The target was a nitrite/sulphite reductase 4Fe-4S domain-containing protein from Thermodesulfobacteriota: MCPGGIGELVLDGPLPYKVKVGISGCRICCCESLMRDIGLIAEKNGWRLSFGGNAASKPKVGELVADRLSDDEAVELIRKTLNYYLKTAKYNTRSARFMERFGIDELRKNVLE

The starting binder was a nanobody (VHH), numbered sequentially along its chain: EVKLVESGGGLVQPGGSLRLSCAASGSTHSINIMGWYRQTPGKQRDLVADIGKLGNAVYGDSVKGRFTISRDNTKNTVYLQMNSLKPEDTAVYYCYGRSFNGRYYWGQGTQVTVSS

Predicted starting complex, target first:
């Protein structure tokens, strides 16, 4: 149960660090997905996308980019989010640390408009 | 703080059309979902339609196929095109917004009356 096209994303350049994706259905606990760099949670009326989670030694819950996303919107928003991240983050900066510096409001302004 | 102002309500004959608008002001970057509920006297508010920031819309069963919701993020405005209006669509229509942190904002309401 994944939006089509996630595995085929083409980005504008190399990522500044590895990116892990977690996907949760409506019957599965969403906590693991929220701890990934990109988290997708299926909800009644669409996908919920989070960014900036970290499950490793310094755990952090990803922050809400948007919800109520169709399959195509989710894939495109992931593309926009990762392109913003790769263009803005310093080399070797994990998404969680990037989000600590830039914040969710700034991310939303750059990827939702 | 977000303020919502509805416009476009009024009196129309059955089969007619109206277009509602709702403009948001204030901390509008925080608004995730926008849409409308409606209420007839003595009843609970019913979802009419709402729409996410990227355009994914949800409609109440009684209005599917007749009403169309759209959103202009540059104007922070949501529109409800109401076609094929019926007397049972008579209600006060309330604009609402839900922020990314889950807080709800409501407009003052605009009356729509469908009567011959």
């Amino acid at each position: 149960m994944c939006p089509g096209g996630i595995g085929e994303l083409v980005l504008d350049g190399p990522l500044p660090y590895k990116v892990k994706v977690g996907i949760s259905g409506c019957r599965i606990c969403c906590c693991e997905s929220l701890m990934r760099d990109i988290g997708l949670i299926a909800e009644k009326n669409g996908w919920r996308l989070s960014f900036g989670g970290n499950a490793a030694s310094k755990p952090k819950v990803g922050e809400l980019v948007a919800d109520r996303l169709s399959d195509d919107e989710a894939v495109e928003l992931i593309r926009k989010t990762l392109n913003y991240y790769l263009k803005t983050a310093k080399y070797n900066t994990r998404s969680a640390r990037f989000m600590e510096r830039f914040g969710i409001d700034e991310l939303r302004k750059n990827v939702l408009e | 703080e977000v303020k919502l102002v509805e416009s476009g309500g009024g009196l129309v004959q059955p089969g007619g059309s109206l277009r509602l608008s709702c403009a948001a002001s204030g901390s509008t970057h925080s608004i995730n979902i926008m849409g409308w509920y409606r209420q007839t006297p003595g009843k609970q508010r019913d979802l009419v339609a709402d729409i996410g920031k990227l355009g994914n819309a949800v409609y109440g069963d009684s209005v599917k196929g007749r009403f169309t919701i759209s959103r202009d993020n540059t104007k922070n405005t949501v529109y409800l095109q109401m076609n094929s209006l019926k007397p049972e669509d008579t209600a006060v229509y309330y604009c609402y917004g839900r922020s990314f942190n889950g807080r709800y904002y409501w407009g003052q309401g605009t009356q729509v009356t469908v009567s011959s």

The site ran along the target's strand residues Leu64 to Leu69, with Asp67 and Arg68 near the middle. Around them lay the helix residues Glu73, Leu77 and Arg108, and Asn45, Leu112 and Glu113. The binder reached this surface with all three CDR loops. Nothing was measured: every structure was modelled, and each effect on binding was a computational judgement of the modelled interface.

## Mutant 1: Phe100Met

The binder's Phe100, in CDR3, lay against the target's Leu64, Arg108 and Leu112. Changing it to methionine left predicted affinity about the same, and the parent sequence was kept. Met100 still met Leu64 and Arg108 but traded Leu112 for Ala66, suggesting that a flexible hydrophobic chain could stand in for the ring.

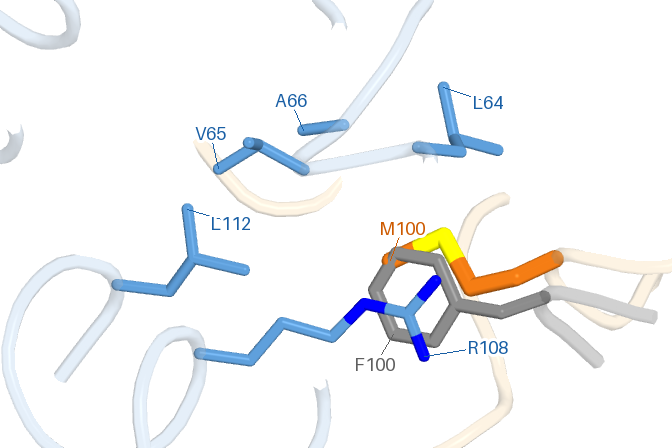
Phe100Met near the target's Leu64, Ala66, Arg108 and Leu112, with the old side chain gray, the new one orange and target residues blue. Here and below, any dashes link polar atoms that lie close in one sampled model; the text goes by what most predictions agree on, which may be fewer bonds.

## Mutant 2: His29Tyr

His29, in the binder's CDR1, had no steady contact with the target. With tyrosine there, the modelled grip was about as tight as before, and the edit was not kept. Tyr29 reached the target's Asp105, a contact that apparently added little.

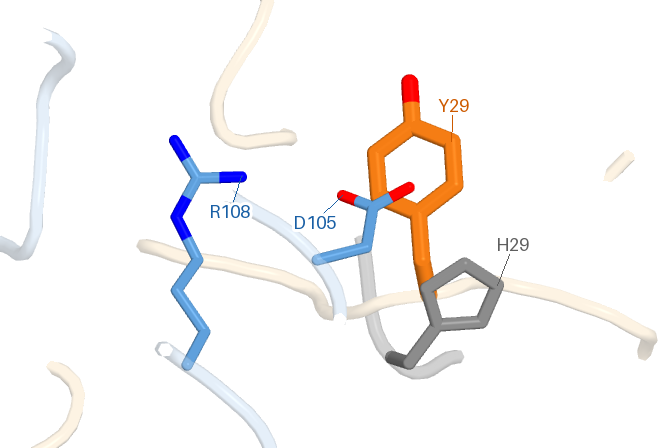
His29Tyr beside the target's Asp105 and Arg108.

## Mutant 3: Val58Ile, Arg98Met, Phe100Trp

The binder's Val58, in CDR2, rested on the target's Asn45 and Arg68. In CDR3, Arg98 formed a salt bridge with Asp67 while lying near the like-charged Arg68, and Phe100 covered Leu64, Arg108 and Leu112. Together, the edits severely impaired predicted binding and were dropped. No reliable pose emerged. Losing the salt bridge or crowding in a larger ring could have been responsible.

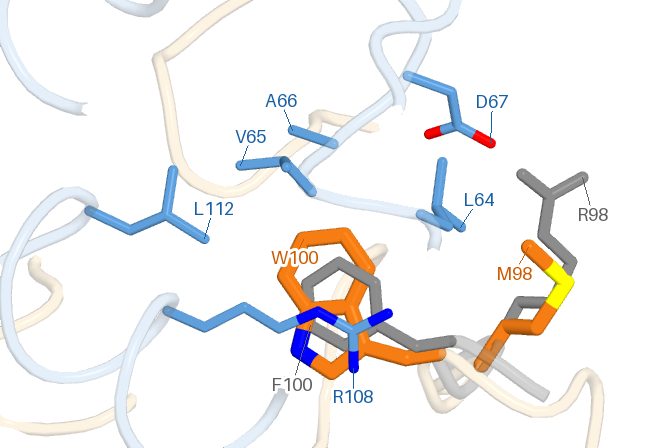
Phe100Trp and Arg98Met with the target's Leu64, Asp67, Arg108 and Leu112.

## Mutant 4: Ile33Val, Gly55Phe, Asn56Gly, Arg98Leu

The binder's Ile33, in CDR1, leaned on the target's Arg68. In CDR2, Gly55 grazed Glu73, and Asn56 lay against Arg68 and hydrogen-bonded to the backbone of Asn45 and Arg68. Arg98 paired with Asp67. This mutant was predicted to engage the target far less strongly than the parent sequence and was discarded. Its placement was uncertain. It removed polar anchors and added bulk at a glycine, so no single cause could be assigned.

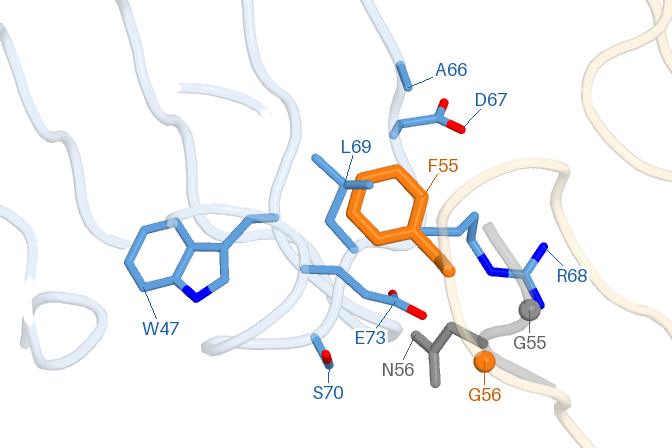
Asn56Gly and Gly55Phe, laid onto the parent's pose, near the target's Arg68, Ser70 and Glu73.

## Mutant 5: Ile33His, Leu54Phe, Asn56Asp, Phe100Asp

The binder's Leu54, in CDR2, nestled among the target's Leu69, Glu73, Leu77 and Leu112. Ile33 and Asn56 met Arg68, with Asn56 also bonding to Asn45, and Phe100 covered the Leu64 patch. The mutant was predicted to associate far less readily, so the parent sequence stayed. The model could not place it with confidence. Putting a charge against leucines was one plausible cost among several.

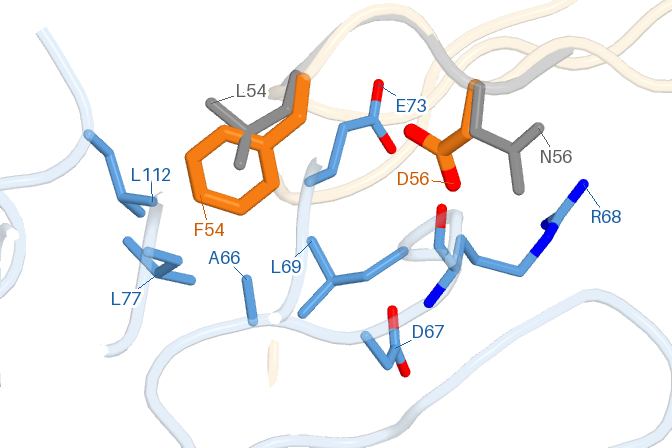
Asn56Asp and Leu54Phe, laid onto the parent's pose, with the target's Arg68, Leu69, Glu73, Leu77 and Leu112.

## Mutant 6: Asn56Asp

This edit changed only the binder's Asn56, which hydrogen-bonded to the target's backbone at Asn45 and Arg68. It lowered predicted affinity sharply and was dropped. No dependable pose remained. Aspartate has nearly the same shape but cannot donate hydrogen bonds from its charged side chain, so the amide probably mattered. This edit alone could have accounted for mutant 5.

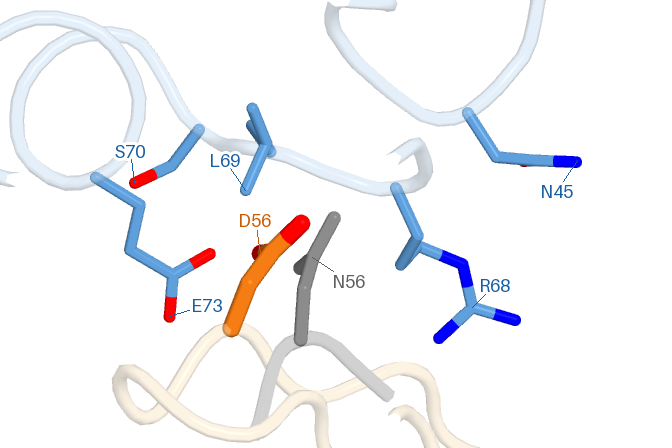
Asn56Asp among the target's Asn45, Arg68, Ser70 and Glu73.

## Mutant 7: Asp50Asn, Lys53Arg, Gly55Asn

In the binder's CDR2, Asp50 formed a salt bridge with the target's Arg68, Lys53 formed one with Glu113, and Gly55 brushed Glu73. The mutant's predicted grip was much looser, and it was set aside. Its pose was unresolved. Neutralizing the partner of Arg68 was a likely cost, although replacing the glycine may also have strained the loop.

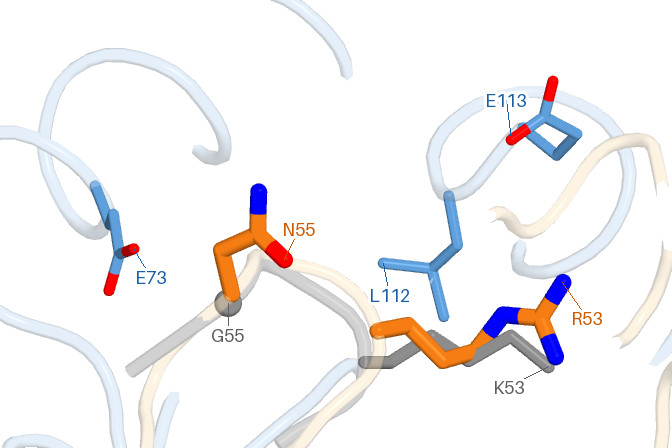
Lys53Arg and Gly55Asn near the target's Glu73, Leu112 and Glu113.

## Mutant 8: Asn32Ile, Ile33Pro, Asp50Ser, Phe100Ile

The binder's Asn32, in CDR1, hydrogen-bonded to the target's Asp67. Ile33 and Asp50 both engaged Arg68, and Phe100 lay on Leu64, Arg108 and Leu112. These edits greatly weakened predicted binding and were not kept. No trustworthy pose was found. Contacts to both central charges were altered at once, and proline may have distorted CDR1.

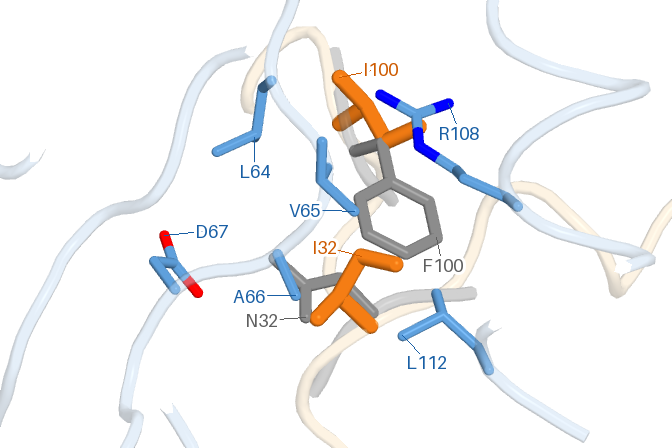
Phe100Ile and Asn32Ile, laid onto the parent's pose, with the target's Leu64, Asp67, Arg108 and Leu112.

## Mutant 9: Gly55Pro

The binder's Gly55 only skimmed the target's Glu73. The proline mutant was predicted to engage less strongly than the parent sequence and was dropped. It had no reliable placement. So faint a contact hardly explained the loss; proline may instead have restricted the backbone between Leu54 and Asn56.

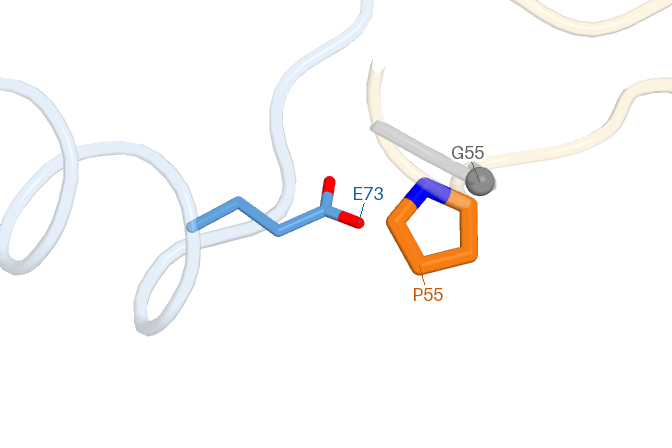
Gly55Pro beside the target's Glu73.

## Mutant 10: Lys53Leu

The binder's Lys53 formed a salt bridge with Glu113, the last residue of the target sequence. The leucine mutant was predicted to associate more readily and became the parent sequence. Leu53 gave up the bridge and only grazed Leu112, which did not fully explain the gain. An exposed charge pair at a chain end may have been worth less than a hydrophobic neighbour for Leu112.

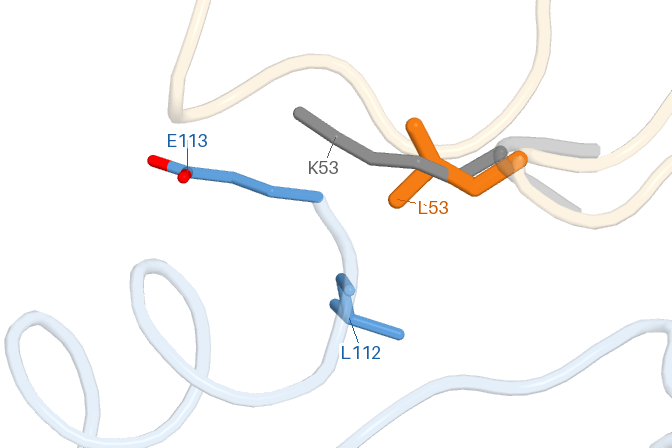
Lys53Leu near the target's Leu112 and Glu113.

## Mutant 11: Asn32Leu

The binder's Asn32 hydrogen-bonded to the target's Asp67. Leucine in its place cut predicted affinity steeply, and the edit was not kept. The model settled on no clear pose. Leucine cannot make that hydrogen bond, which this parent sequence may have relied on.

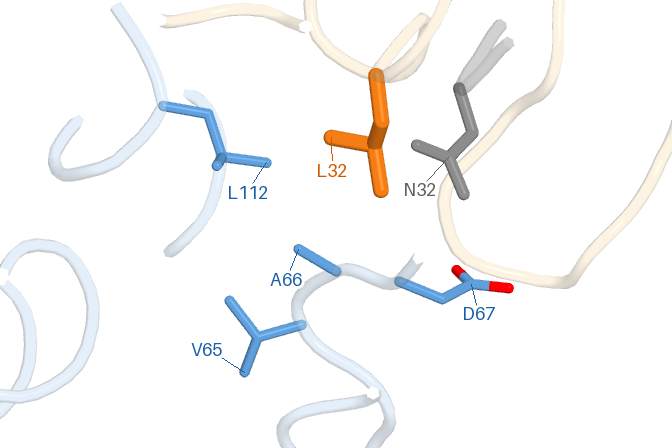
Asn32Leu by the target's Val65, Ala66, Asp67 and Leu112.

## Mutant 12: His29Phe, Asn32Leu, Leu53Ile

The binder's His29 had no lasting target contact, Asn32 bonded to the target's Asp67, and Leu53 brushed Leu112. The modelled grip was far looser than the parent's, and the mutant was discarded. Its pose was again uncertain. Asn32Leu had done as much alone, so the result said little about the other edits.

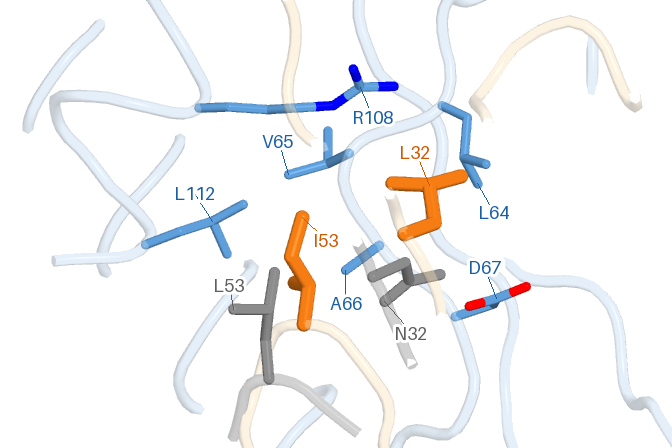
Asn32Leu and Leu53Ile with the target's Ala66, Asp67, Arg108 and Leu112.

## Mutant 13: His29Phe, Leu53Ile, Val58Ile

The binder's His29 made no steady contact, Leu53 lightly touched the target's Leu112, and Val58 rested on Asn45 and Arg68. The combination improved predicted binding, and all three edits entered the parent sequence. Ile53 now sat firmly against Leu112, Ile58 kept valine's partners, and Phe29 found no steady partner. Closer hydrophobic packing was a plausible reason, though no edit was isolated.

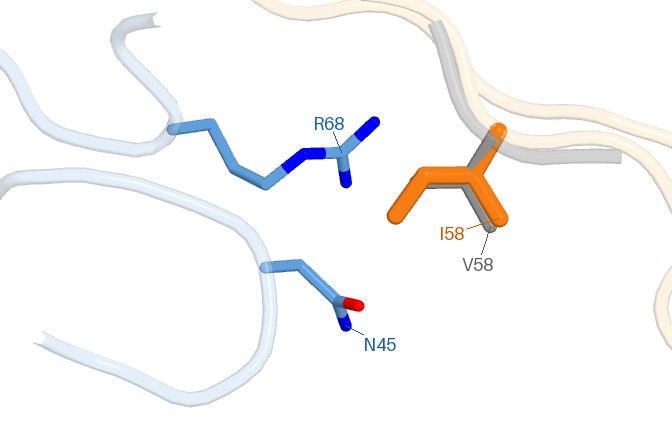
Val58Ile against the target's Asn45 and Arg68.

## Mutant 14: Asn32Leu, Met34Leu, Ser99Asp, Tyr104Lys

The binder's Asn32 still bonded to the target's Asp67, while Met34 in CDR1 and Ser99 and Tyr104 in CDR3 had no steady target contacts. This mutant was predicted to engage more strongly and became the parent sequence.

Leu32 lay against Ala66 and Asp67, and the other new residues made no steady contact. Phe29 gained Arg108 and Leu112, while Phe100 lost a contact with Ala66. Given mutants 11 and 12, Leu32 evidently depended on its surroundings. The accompanying edits, or the inherited Ile58, may have shifted the loops enough for packing to replace the hydrogen bond.

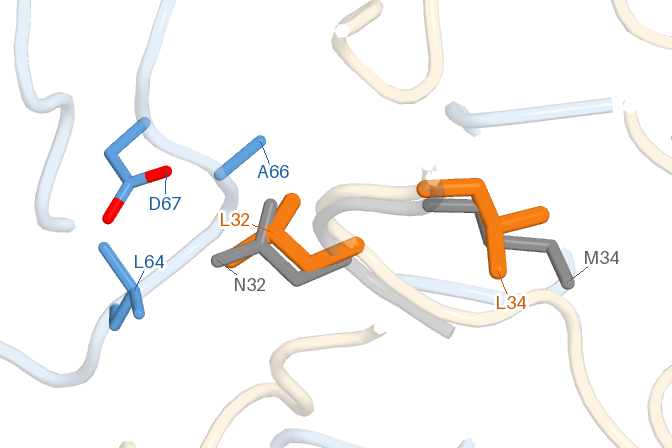
Asn32Leu and Met34Leu with the target's Leu64, Ala66 and Asp67.

## Mutant 15: Gly52Val, Gly55Val, Phe100Leu

The binder's CDR2 glycines, Gly52 and Gly55, grazed the target's Arg68 and Glu73 respectively, and Phe100 lay on Arg108 and Leu112. The mutant was predicted to associate much less readily and was dropped. No convincing pose appeared. Branched valines may have crowded or strained CDR2, though a cost from Leu100 could not be excluded.

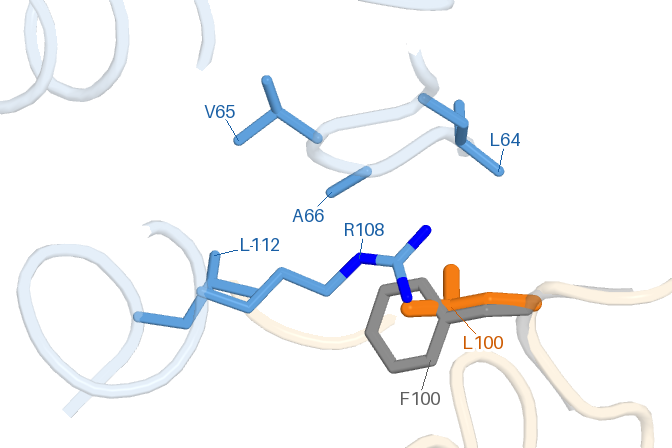
Phe100Leu, laid onto the parent's pose, near the target's Leu64, Ala66, Arg108 and Leu112.

## Mutant 16: Asp50Glu, Leu54Met, Ile58Val

The binder's Asp50 paired with the target's Arg68, Leu54 sat among Leu69, Glu73, Leu77 and Leu112, and Ile58 met Asn45 and Arg68. The edits left predicted affinity roughly unchanged, and the parent sequence stood. Glu50 kept the salt bridge and Met54 kept leucine's partners, while Val58 touched only Asn45. The binder's Asn56 lost a backbone hydrogen bond to Arg68, and Arg98 came close to that same positive residue. Preserving charge and hydrophobic character apparently made these shifts tolerable.

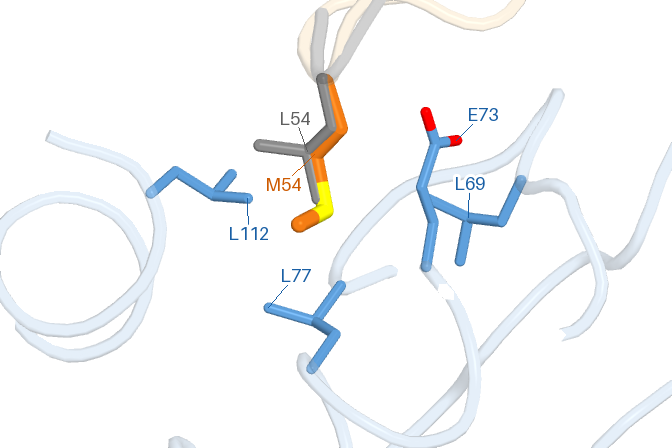
Leu54Met among the target's Leu69, Glu73, Leu77 and Leu112.

## Mutant 17: Leu32Tyr, Gly52Ser, Ile53Leu, Arg98Leu

The binder's Leu32 lay on the target's Ala66 and Asp67, Gly52 skimmed Arg68, Ile53 rested on Leu112, and Arg98 paired with Asp67. The predicted grip was far looser, and the edits were dropped. The mutant could not be placed reliably. Losing the salt bridge was a likely contributor, as was added bulk at positions 32 and 52.

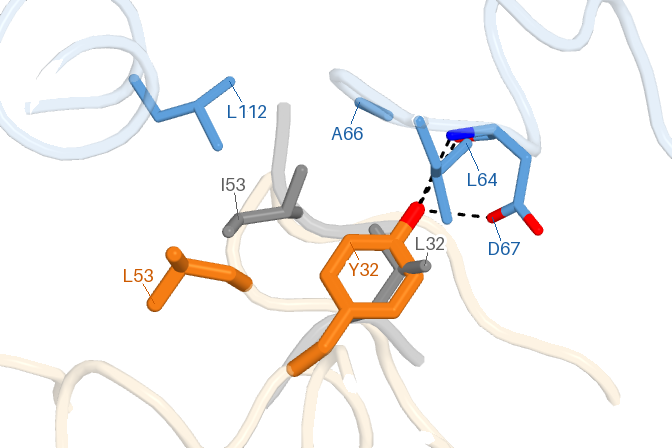
Leu32Tyr and Ile53Leu with the target's Leu64, Ala66, Asp67 and Leu112.

## The resulting design

Mutant 14 was the best overall, with a confidently modelled interface and far better predicted binding than the start. It carried His29Phe, Asn32Leu, Met34Leu, Lys53Ile, Val58Ile, Ser99Asp and Tyr104Lys.

Its sequence was: EVKLVESGGGLVQPGGSLRLSCAASGSTFSILILGWYRQTPGKQRDLVADIGILGNAIYGDSVKGRFTISRDNTKNTVYLQMNSLKPEDTAVYYCYGRDFNGRKYWGQGTQVTVSS

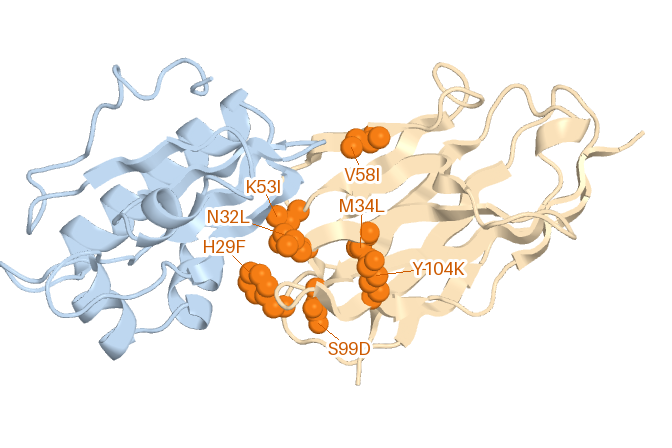
The whole final complex, with the target pale blue, the binder pale orange and side chains that differ from the start as orange spheres.

## What this target wants

The predictions favored a polar centre: an acid at binder position 50 for the target's Arg68, Arg98 for Asp67, and the neutral amide of Asn56 for the backbone at Asn45 and Arg68. Only Asn56 was tested alone, but every mutant that removed the charge at 50 or 98 fared much worse.

Around that centre they favored hydrophobic side chains. The target's Leu112 gathered the binder's Phe29, Ile53, Leu54 and Phe100, with Leu54 also reaching Leu69 and Leu77, and both rings meeting Arg108. Methionine was tolerated at 54 and 100 in the backgrounds tried. Ile33 and Ile58 flanked Arg68. At 53, a hydrophobic residue was preferred to lysine and its salt bridge.

The predictions argued against aspartate at 56, proline at 55 and, less certainly, any replacement of Gly52 or Gly55. Leucine at 32 appeared workable only alongside the other final edits; on earlier backgrounds, asparagine was strongly favored.